Q: What surface does this binder cover on yeast large ribosomal subunit protein eL6A?

The target is: SAQKAPKWYPSEDVAALKKTRKAARPQKLRASLVPGTVLILLAGRFRGKRVVYLKHLEDNTLLISGPFKVNGVPLRRVNARYVIATSTKVSVEGVNVEKFNVEYFAKEKLTKKEKKEANLFPEQQNKEIKAERVEDQKVVDKALIAEIKKTPLLKQYLSASFSLKNGDKPHMLKF

The starting binder, 65 residues long, is: GIREAREFIRAIERRIAEIQRDMREDEGDPEEEKRDYREALQFLFLLHRKAMAMLAELLREAARQ

In silico complex, binder last:
């Protein structure tokens, strides 16, 4: 009835091997991904949106934004497998993105986990994180939009979304 | 123009091949990732069709000149 798992049972080693193999795949970053490149998202909630690539993160994800004020895509991480680069580039030299690392996004996960502990003040922490995220997004949006305005029709291009619907006209497509 | 359209089509074709390869090699992936592979491929096939149509139109316009 009582059982004591062997300390060295290899079943945990097998699970670790699978995780290691999975993690190694995102490390192959295509040379064509240069900060400022406009990407099209291929999967997920924002599939079909065009976004500006900002930087490569330590977890091998890509930091992107639409920017939010232009097409609704906020600062977020995406898997490089599910993007395709366009020939369009936006200068990002004036956009400070040093703050947005893996730890920045990990704060949101920790706050959600703390809800399980019935913390008396989880609402206060969530408010502060949400407010910080809103201000950070506004700062990045302002800097990106200033660069976007320098190129004619670029804001319109970023606002457009690839539709899965039939009927697109070829002369209206831009890439 | 025509050069940009051809480059985009080639990029689409490379992504399709890469994702198809990843699907074959990623045994045991969670069901959510399998759905993402299928979503991305479906969207890439749509993009490929649209890009090919645009290239054909650009070529027709060039031939009329």
């Amino acid at each position: 009835s009582a059982q004591k798992a062997p300390k060295w049972y290899p079943s945990e080693d097998v699970a670790a091997l699978k995780k290691t193999r999975k993690a190694a795949r995102p490390q192959k970053l295509r040379a064509s991904l240069v900060p400022g490149t406009v990407l099209i998202l291929l999967a997920g909630r924002f599939r079909g949106k065009r976004v500006v690539y900002l930087k490569h993160l330590e977890d091998n994800t890509l930091l992107i934004s639409g920017p939010f004020k232009v097409n609704g895509v906020p600062l977020r991480r995406v898997n490089a497998r599910y993007v395709i680069a366009t020939s369009t580039k936006v200068s990002v030299e004036g956009v400070n993105v040093e703050k947005f690392n893996v730890e920045y996004f990990a704060k949101e996960k920790l706050t959600k986990k703390e809800k399980k502990e019935a913390n008396l003040f989880p609402e206060q922490q969530n408010k502060e994180i949400k407010a910080e995220r809103v201000e950070d997004q506004k700062v990045v949006d302002k800097a990106l939009i200033a660069e976007i305005k320098k190129t004619p029709l670029l804001k319109q291009y970023l606002s457009a979304s690839f539709s899965l619907k039939n009927g697109d006209k070829p002369h209206m497509l831009k890439f | 123009g025509i050069r940009e359209a051809r480059e985009f089509i080639r990029a689409i074709e490379r992504r399709i091949a890469e994702i198809q390869r990843d699907m074959r090699e990623d045994e045991g992936d969670p069901e959510e990732e399998k759905r993402d592979y299928r979503e991305a491929l479906q969207f890439l096939f749509l993009l490929h069709r649209k890009a090919m149509a645009m290239l054909a139109e650009l070529l027709r316009e060039a031939a009329r000149q």

A: Its two helices cover a nonpolar patch around target Ile40, Leu42, Tyr82 and Ile84. On one side lie the target's basic Lys22, Arg25 and Arg81, and on the other its C-terminal stretch from Phe162 to Phe175. All structures and outcomes here are computed predictions, not measurements. Each variant is made from, and compared with, the best binder so far, called the template.

Q: Rate Leu47 to Val, Lys50 to His and Met54 to Phe together: helps, hurts, or neutral?

A: Hurts, by prediction. Val47 still touches target Phe162, but His50 gives up the lysine's salt bridge to target Asp168 and meets Leu164 instead. Phe54 lies against target Pro170 and His171 rather than Leu173 and Phe175, and the binder shifts. No single replacement can be blamed.

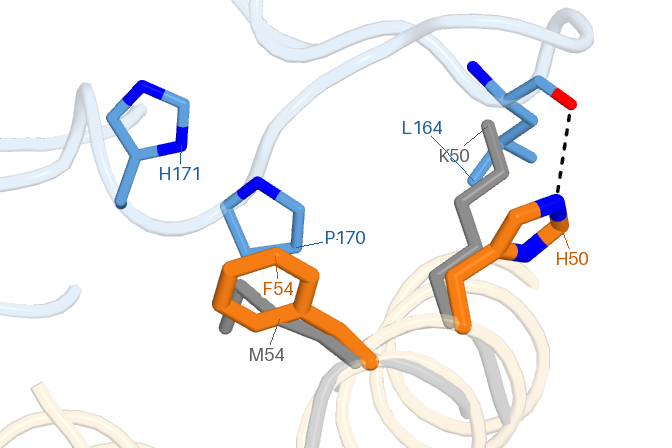
Lys50 to His and Met54 to Phe near target Leu164, Pro170 and His171, with the old binder overlaid on the new pose, old side chains gray, new ones orange and target residues blue. Each close-up shows one of several predicted models, with close polar atoms joined by dashes; the text follows the consensus of the predictions, so the two can differ.

Q: Would the binder bind better or worse after Tyr37 to Phe and Phe43 to Tyr?

A: Worse, the model suggests. Both rings keep their neighbours, and Tyr43 adds a hydrogen bond to the backbone of target Phe162. However, the binder moves, parting its Phe8 from target Ile40 and its Met54 from target Leu173. Those losses may outweigh the added bonding.

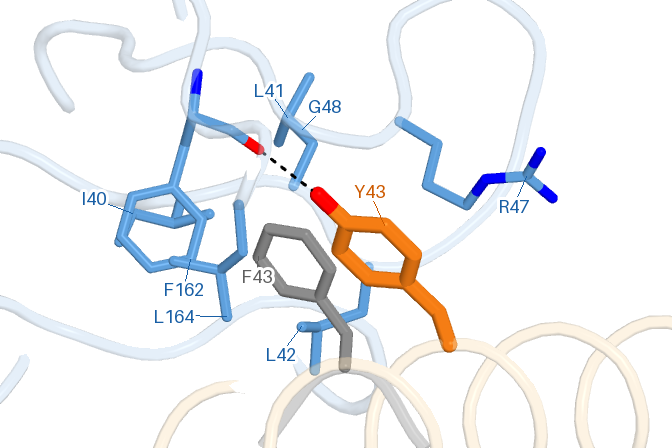
Phe43 to Tyr beside target Leu42, Arg47, Gly48 and Phe162.

Q: What is your verdict on Met54 to Arg: a help, a hindrance, or neither?

A: Neither, as computed. Arginine rests on target Leu173 and Phe175 just as methionine does, probably because its long hydrocarbon stem offers similar packing. The starting binder remains the template.

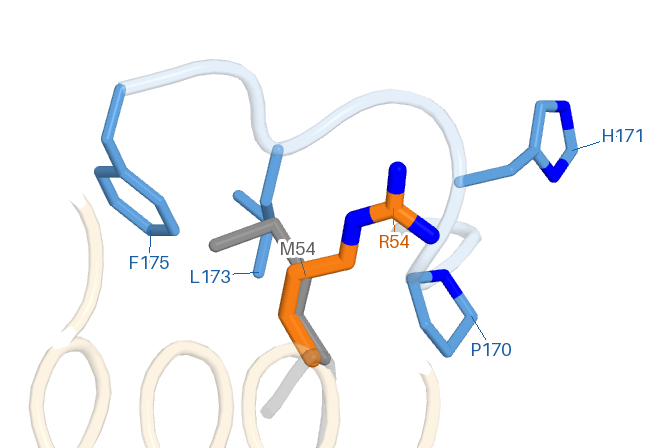
Met54 to Arg beside target Leu173 and Phe175.

Q: Is combining Glu4 to Val, Arg15 to Tyr and Tyr37 to Met favourable?

A: It is predicted to be neutral. In a shifted pose, Val4 reaches target Leu173 and Lys174. Tyr15 trades hydrogen bonds to the target backbone at Arg81 and Val83 for one at Ala85, plus packing against Leu29, Arg30 and Ile84. Met37 keeps target Tyr82 but loses Arg81. Gains and losses seem to cancel.

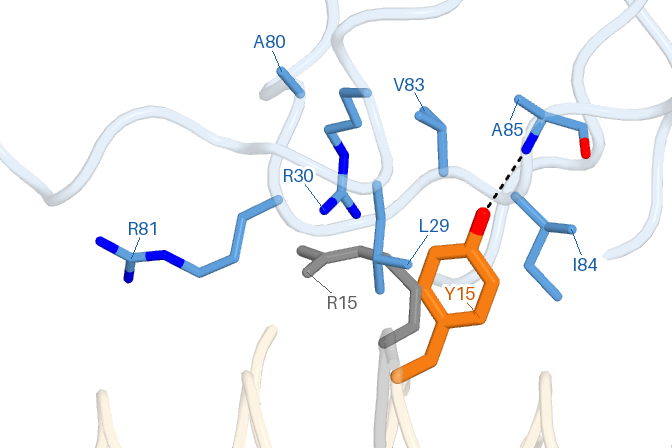
Arg15 to Tyr among target Leu29, Arg30, Ile84 and Ala85.

Q: How do Asp26 to Tyr, Asp36 to Met and Glu39 to Phe affect recognition of the target?

A: Predicted recognition suffers. Met36 adds contact with target Ala43, but Tyr26 forfeits salt bridges to target Arg25 and Arg81, and Phe39 loses a hydrogen bond to the backbone of target Gly44. Neither ring finds much to rest on, so removing those two acids beside a basic surface is a plausible cost.

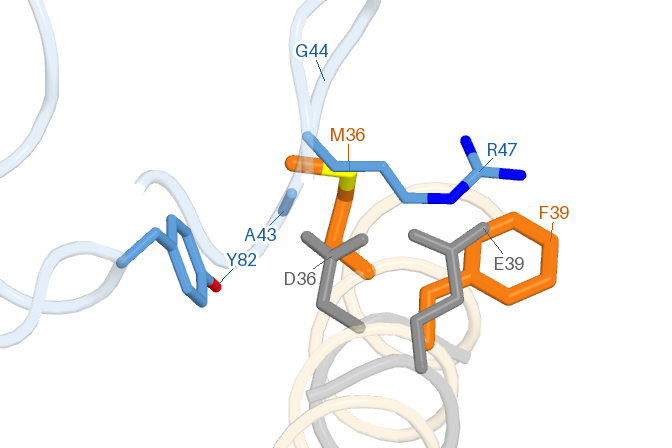
Asp36 to Met and Glu39 to Phe near target Ala43, Gly44, Arg47 and Tyr82.

Q: Can Arg15 to Met, Glu27 to Pro and Lys50 to Arg be regarded as beneficial?

A: No, together they are modelled as detrimental. The pose shifts, Met15 exchanges backbone hydrogen bonds for contact with target Ile84, and Pro27 has no lasting partner. Arg50 loses the salt bridge to target Asp168 and sits near target Lys165, where like charges may repel.

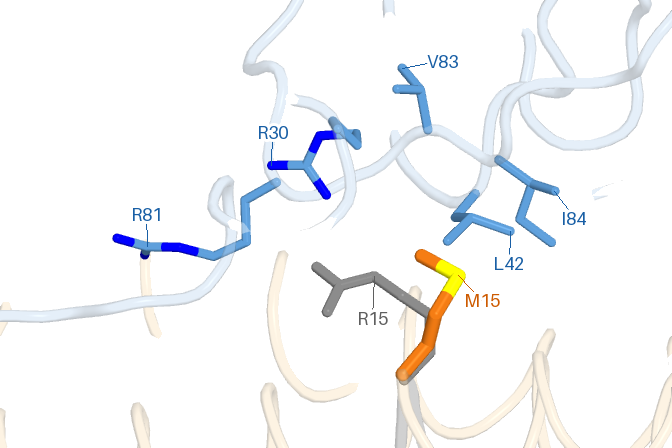
Arg15 to Met near target Arg81, Val83 and Ile84, with the old binder overlaid on the new pose.

Q: How would you rate Lys50 to Leu with Met54 to Arg?

A: The pair helps predicted binding, and this variant becomes the template. Leu50 replaces the lysine's polar bonds with packing against target Phe162 and Asp168. Arg54 meets target Pro170, His171 and Phe175, while binder Ala51 and Ala53 also gain contacts. Since Arg54 alone is neutral, the gain probably comes from leucine suiting this largely nonpolar stretch, possibly in cooperation with the arginine.

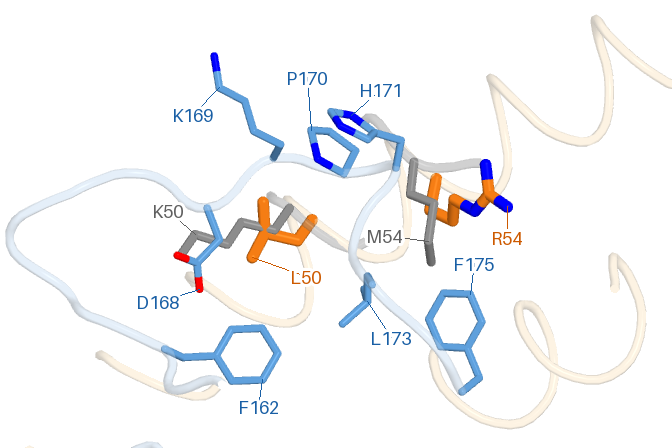
Lys50 to Leu and Met54 to Arg near target Phe162, Asp168, Pro170, His171 and Phe175.

Q: Is binding better or worse after Asp29 to Ala, Asp36 to Met and Tyr37 to Asp?

A: Better, by prediction, and all three join the template. Where tyrosine only leans on target Arg81, Asp37 forms a salt bridge with it and a hydrogen bond to target Tyr82. Met36 extends from target Tyr82 to Ala43 and Gly44, while position 29 makes no stable contact either way. The charge pairing is an attractive explanation, but no variant isolates it.

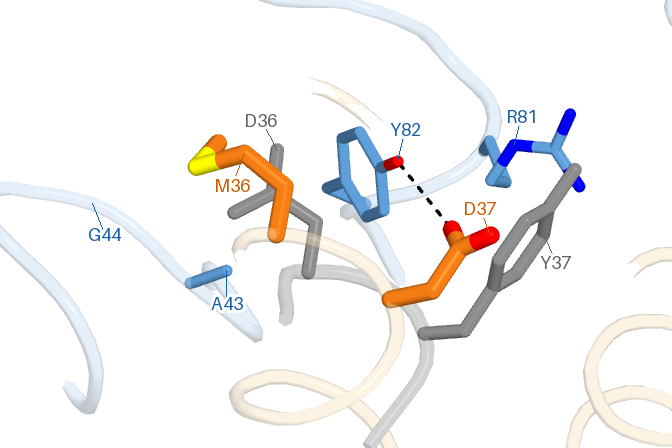
Tyr37 to Asp and Asp36 to Met beside target Ala43, Gly44, Arg81 and Tyr82.

Q: Are Glu4 to Asn and Phe43 to Glu a help, a hindrance, or neither?

A: Neither, really, in the model. Glu43 keeps most of the ring's contacts and forms a salt bridge with target Arg47, and Asn4 settles against target Phe175. But the binder shifts and its Phe8 leaves target Ile40, Ile84 and Phe175, perhaps offsetting those gains.

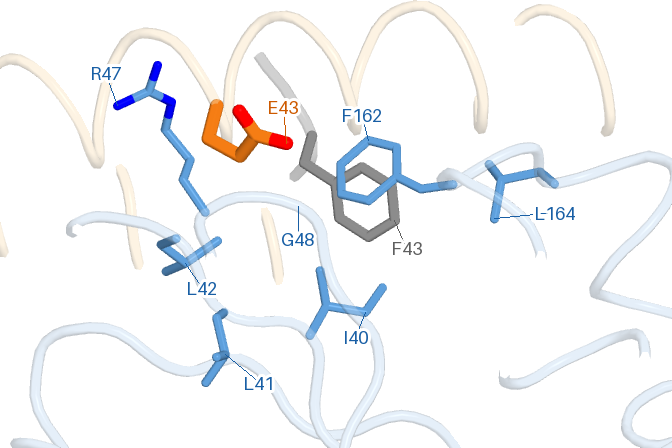
Phe43 to Glu beside target Leu42, Arg47 and Phe162.

Q: Could you say whether Phe43 to Met is a favourable change?

A: Yes, it is computed to be favourable and is carried forward. Methionine retains target Leu42, Gly48 and Phe162 while letting go of Arg47. Binder Leu47 now touches target Ile40 in place of binder Phe8, and Leu50 gains target Pro170 and Leu173. A flexible nonpolar chain may let the helix settle more snugly than a rigid ring does.

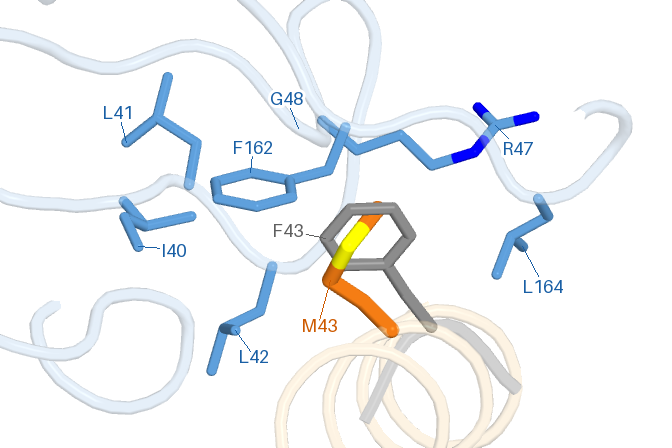
Phe43 to Met among target Ile40, Leu42, Gly48 and Phe162.

Q: What do Arg15 to Ala and Arg54 to Met do to recognition?

A: Predicted recognition looks essentially the same. Ala15 loses the bonds to the target backbone but also removes a positive charge near target Arg30, which may compensate. In a shifted pose, Met54 swaps a hydrogen bond to the backbone of target Leu173 for packing across Pro170, Leu173 and Phe175. The template keeps both arginines.

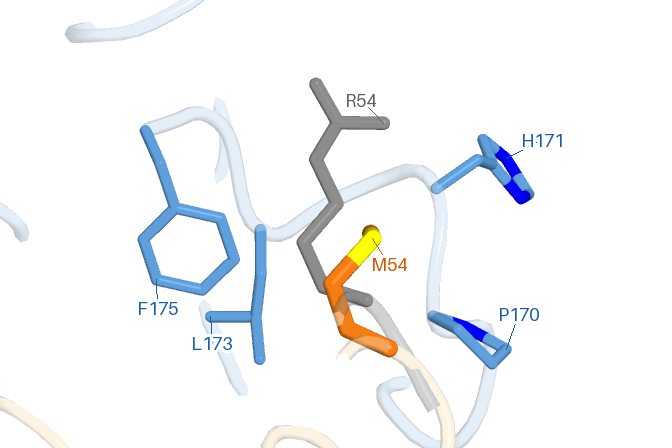
Arg54 to Met beside target Pro170, Leu173 and Phe175.

Q: Would Ala40 to Leu and Ala51 to Leu benefit engagement of the target?

A: No, predicted binding is far worse. In the template, Ala40 sits against target Leu42 and Tyr82, and Ala51 against target Phe175. With leucines the binder adopts a different pose: Leu40 meets target Arg81 and Tyr82, and Leu51 only grazes target Leu173. There is probably too little room at one or both sites.

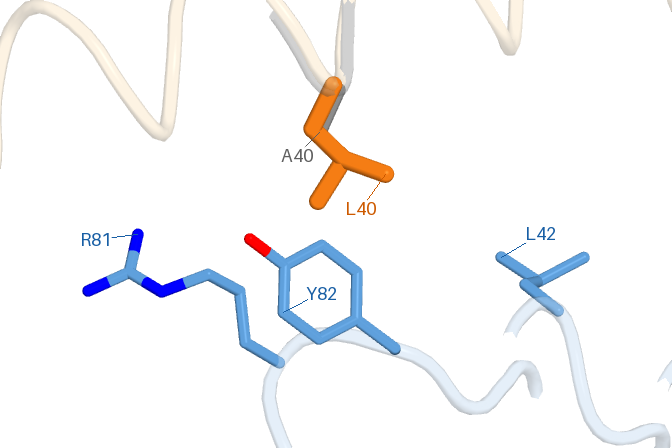
Ala40 to Leu near target Leu42, Arg81 and Tyr82, with the old binder overlaid on the new pose.

Q: Rate Met36 to Val: helps, hurts, or neutral?

A: Neutral, as modelled. The shorter valine keeps target Tyr82 but no longer reaches Ala43 or Gly44. Either that reach is dispensable, or contacts gained as the binder shifts make up for it.

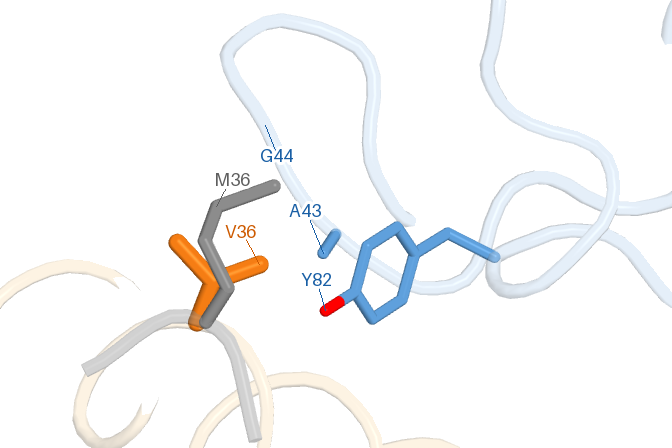
Met36 to Val beside target Ala43, Gly44 and Tyr82.

Q: Would Asp37 to Trp with Leu46 to Phe bind better or worse?

A: Neither, binding is expected to be similar. Trp37 loses the salt bridge to target Arg81, but still hydrogen bonds to target Tyr82 and now lies against it. Phe46 spreads beyond target Leu164 to Phe162, Ser163 and Asp168. Broader packing may balance the lost charge pair.

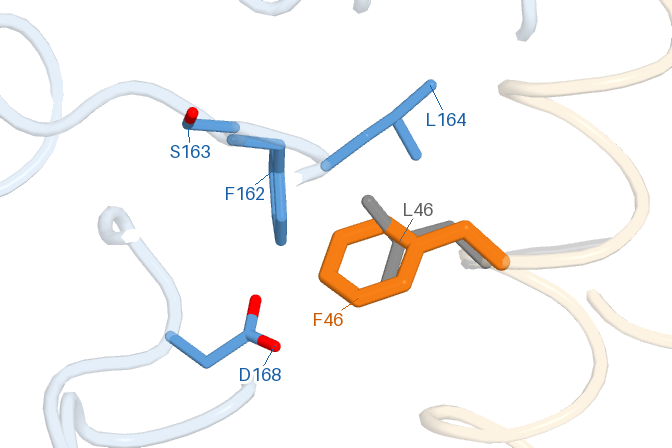
Leu46 to Phe beside target Phe162, Ser163, Leu164 and Asp168.

Q: What is your verdict on Arg15 to Met by itself?

A: Neither a help nor a hindrance to predicted binding. Methionine drops the hydrogen bonds to the target backbone at Arg81 and Val83, but touches target Arg30 and Ile84 without bringing a like charge. This suggests that the earlier setback involving Met15 owes more to its companion replacements, although the template differs.

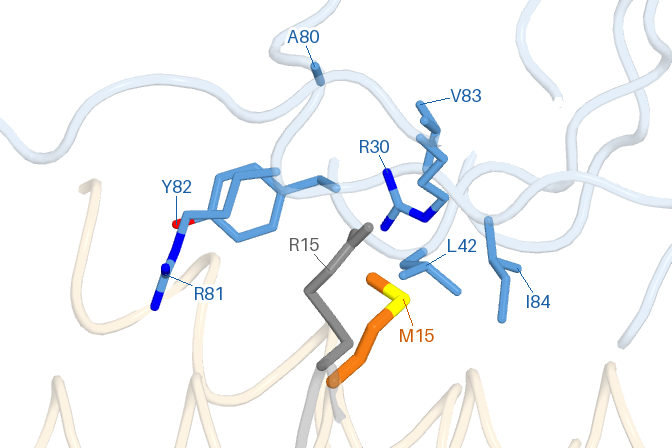
Arg15 to Met among target Arg30, Arg81, Val83 and Ile84.

Q: How does recognition respond to Glu27 to Ser, Pro30 to Gln and Met43 to Asn?

A: It suffers in the prediction. Position 27 only brushes target Thr20 either way, Gln30 loses the proline's contact with target Arg21, and the pose shifts. Asn43 hydrogen bonds to the backbone of target Leu42 but loses Gly48 and Phe162. A short polar chain may fill this site poorly, though losing the proline could also matter.

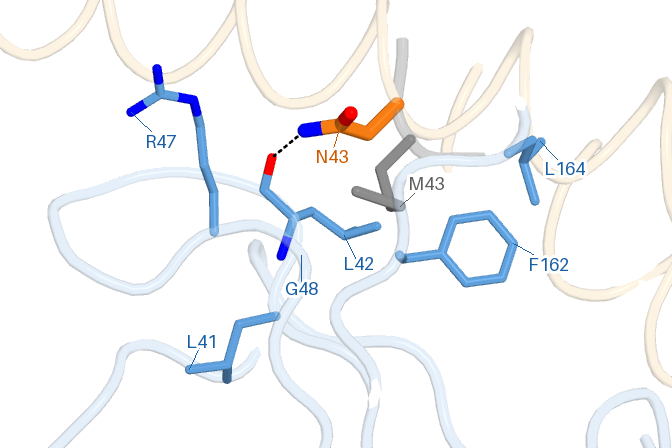
Met43 to Asn near target Leu42, Gly48 and Phe162.

Q: Which design comes out best overall?

A: The one carrying Asp29 to Ala, Asp36 to Met, Tyr37 to Asp, Phe43 to Met, Lys50 to Leu and Met54 to Arg. Its predicted binding is far better than the starting binder's, and its interface is modelled with confidence.

Its sequence is: GIREAREFIRAIERRIAEIQRDMREDEGAPEEEKRMDREALQMLFLLHRLAMARLAELLREAARQ

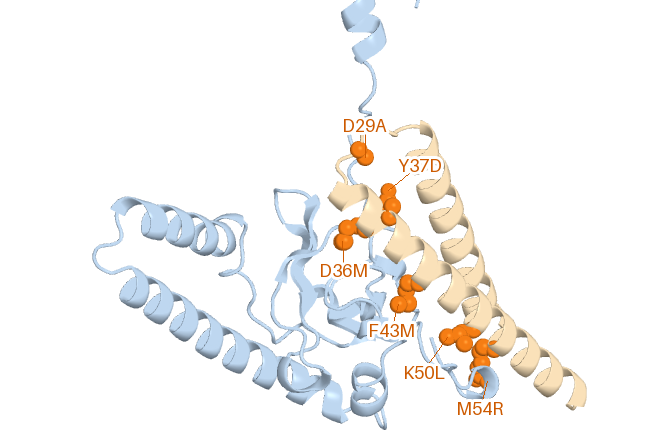
The whole final complex, with the target pale blue, the binder pale orange and side chains that differ from the start as orange spheres.

Q: What does this target want from a binder?

A: The predictions favour a nonpolar core. Binder Met43, Leu44 and Leu47 cover target Ile40, Leu42 and Phe162, binder Phe8 meets target Ile84 and Phe175, and binder Leu50 lies along the target's C-terminal stretch. Methionine at 43 has the clearest support, followed by leucine at 50.

Around that core they favour acids facing the target's arginines: binder Asp22 and Asp37 at target Arg81, binder Asp26 and Glu33 at target Arg21, and binder Glu39 near target Arg47, bonded to the backbone of Gly44. Binder positions 15, 36 and 54 are more forgiving, with 54 accepting either methionine or arginine.

Above all, the predictions argue against enlarging binder Ala40 and Ala51 together. They also disfavour variants with aromatic rings at 26 and 39, histidine or arginine at 50, or tyrosine or asparagine at 43, though each of those comes with other replacements.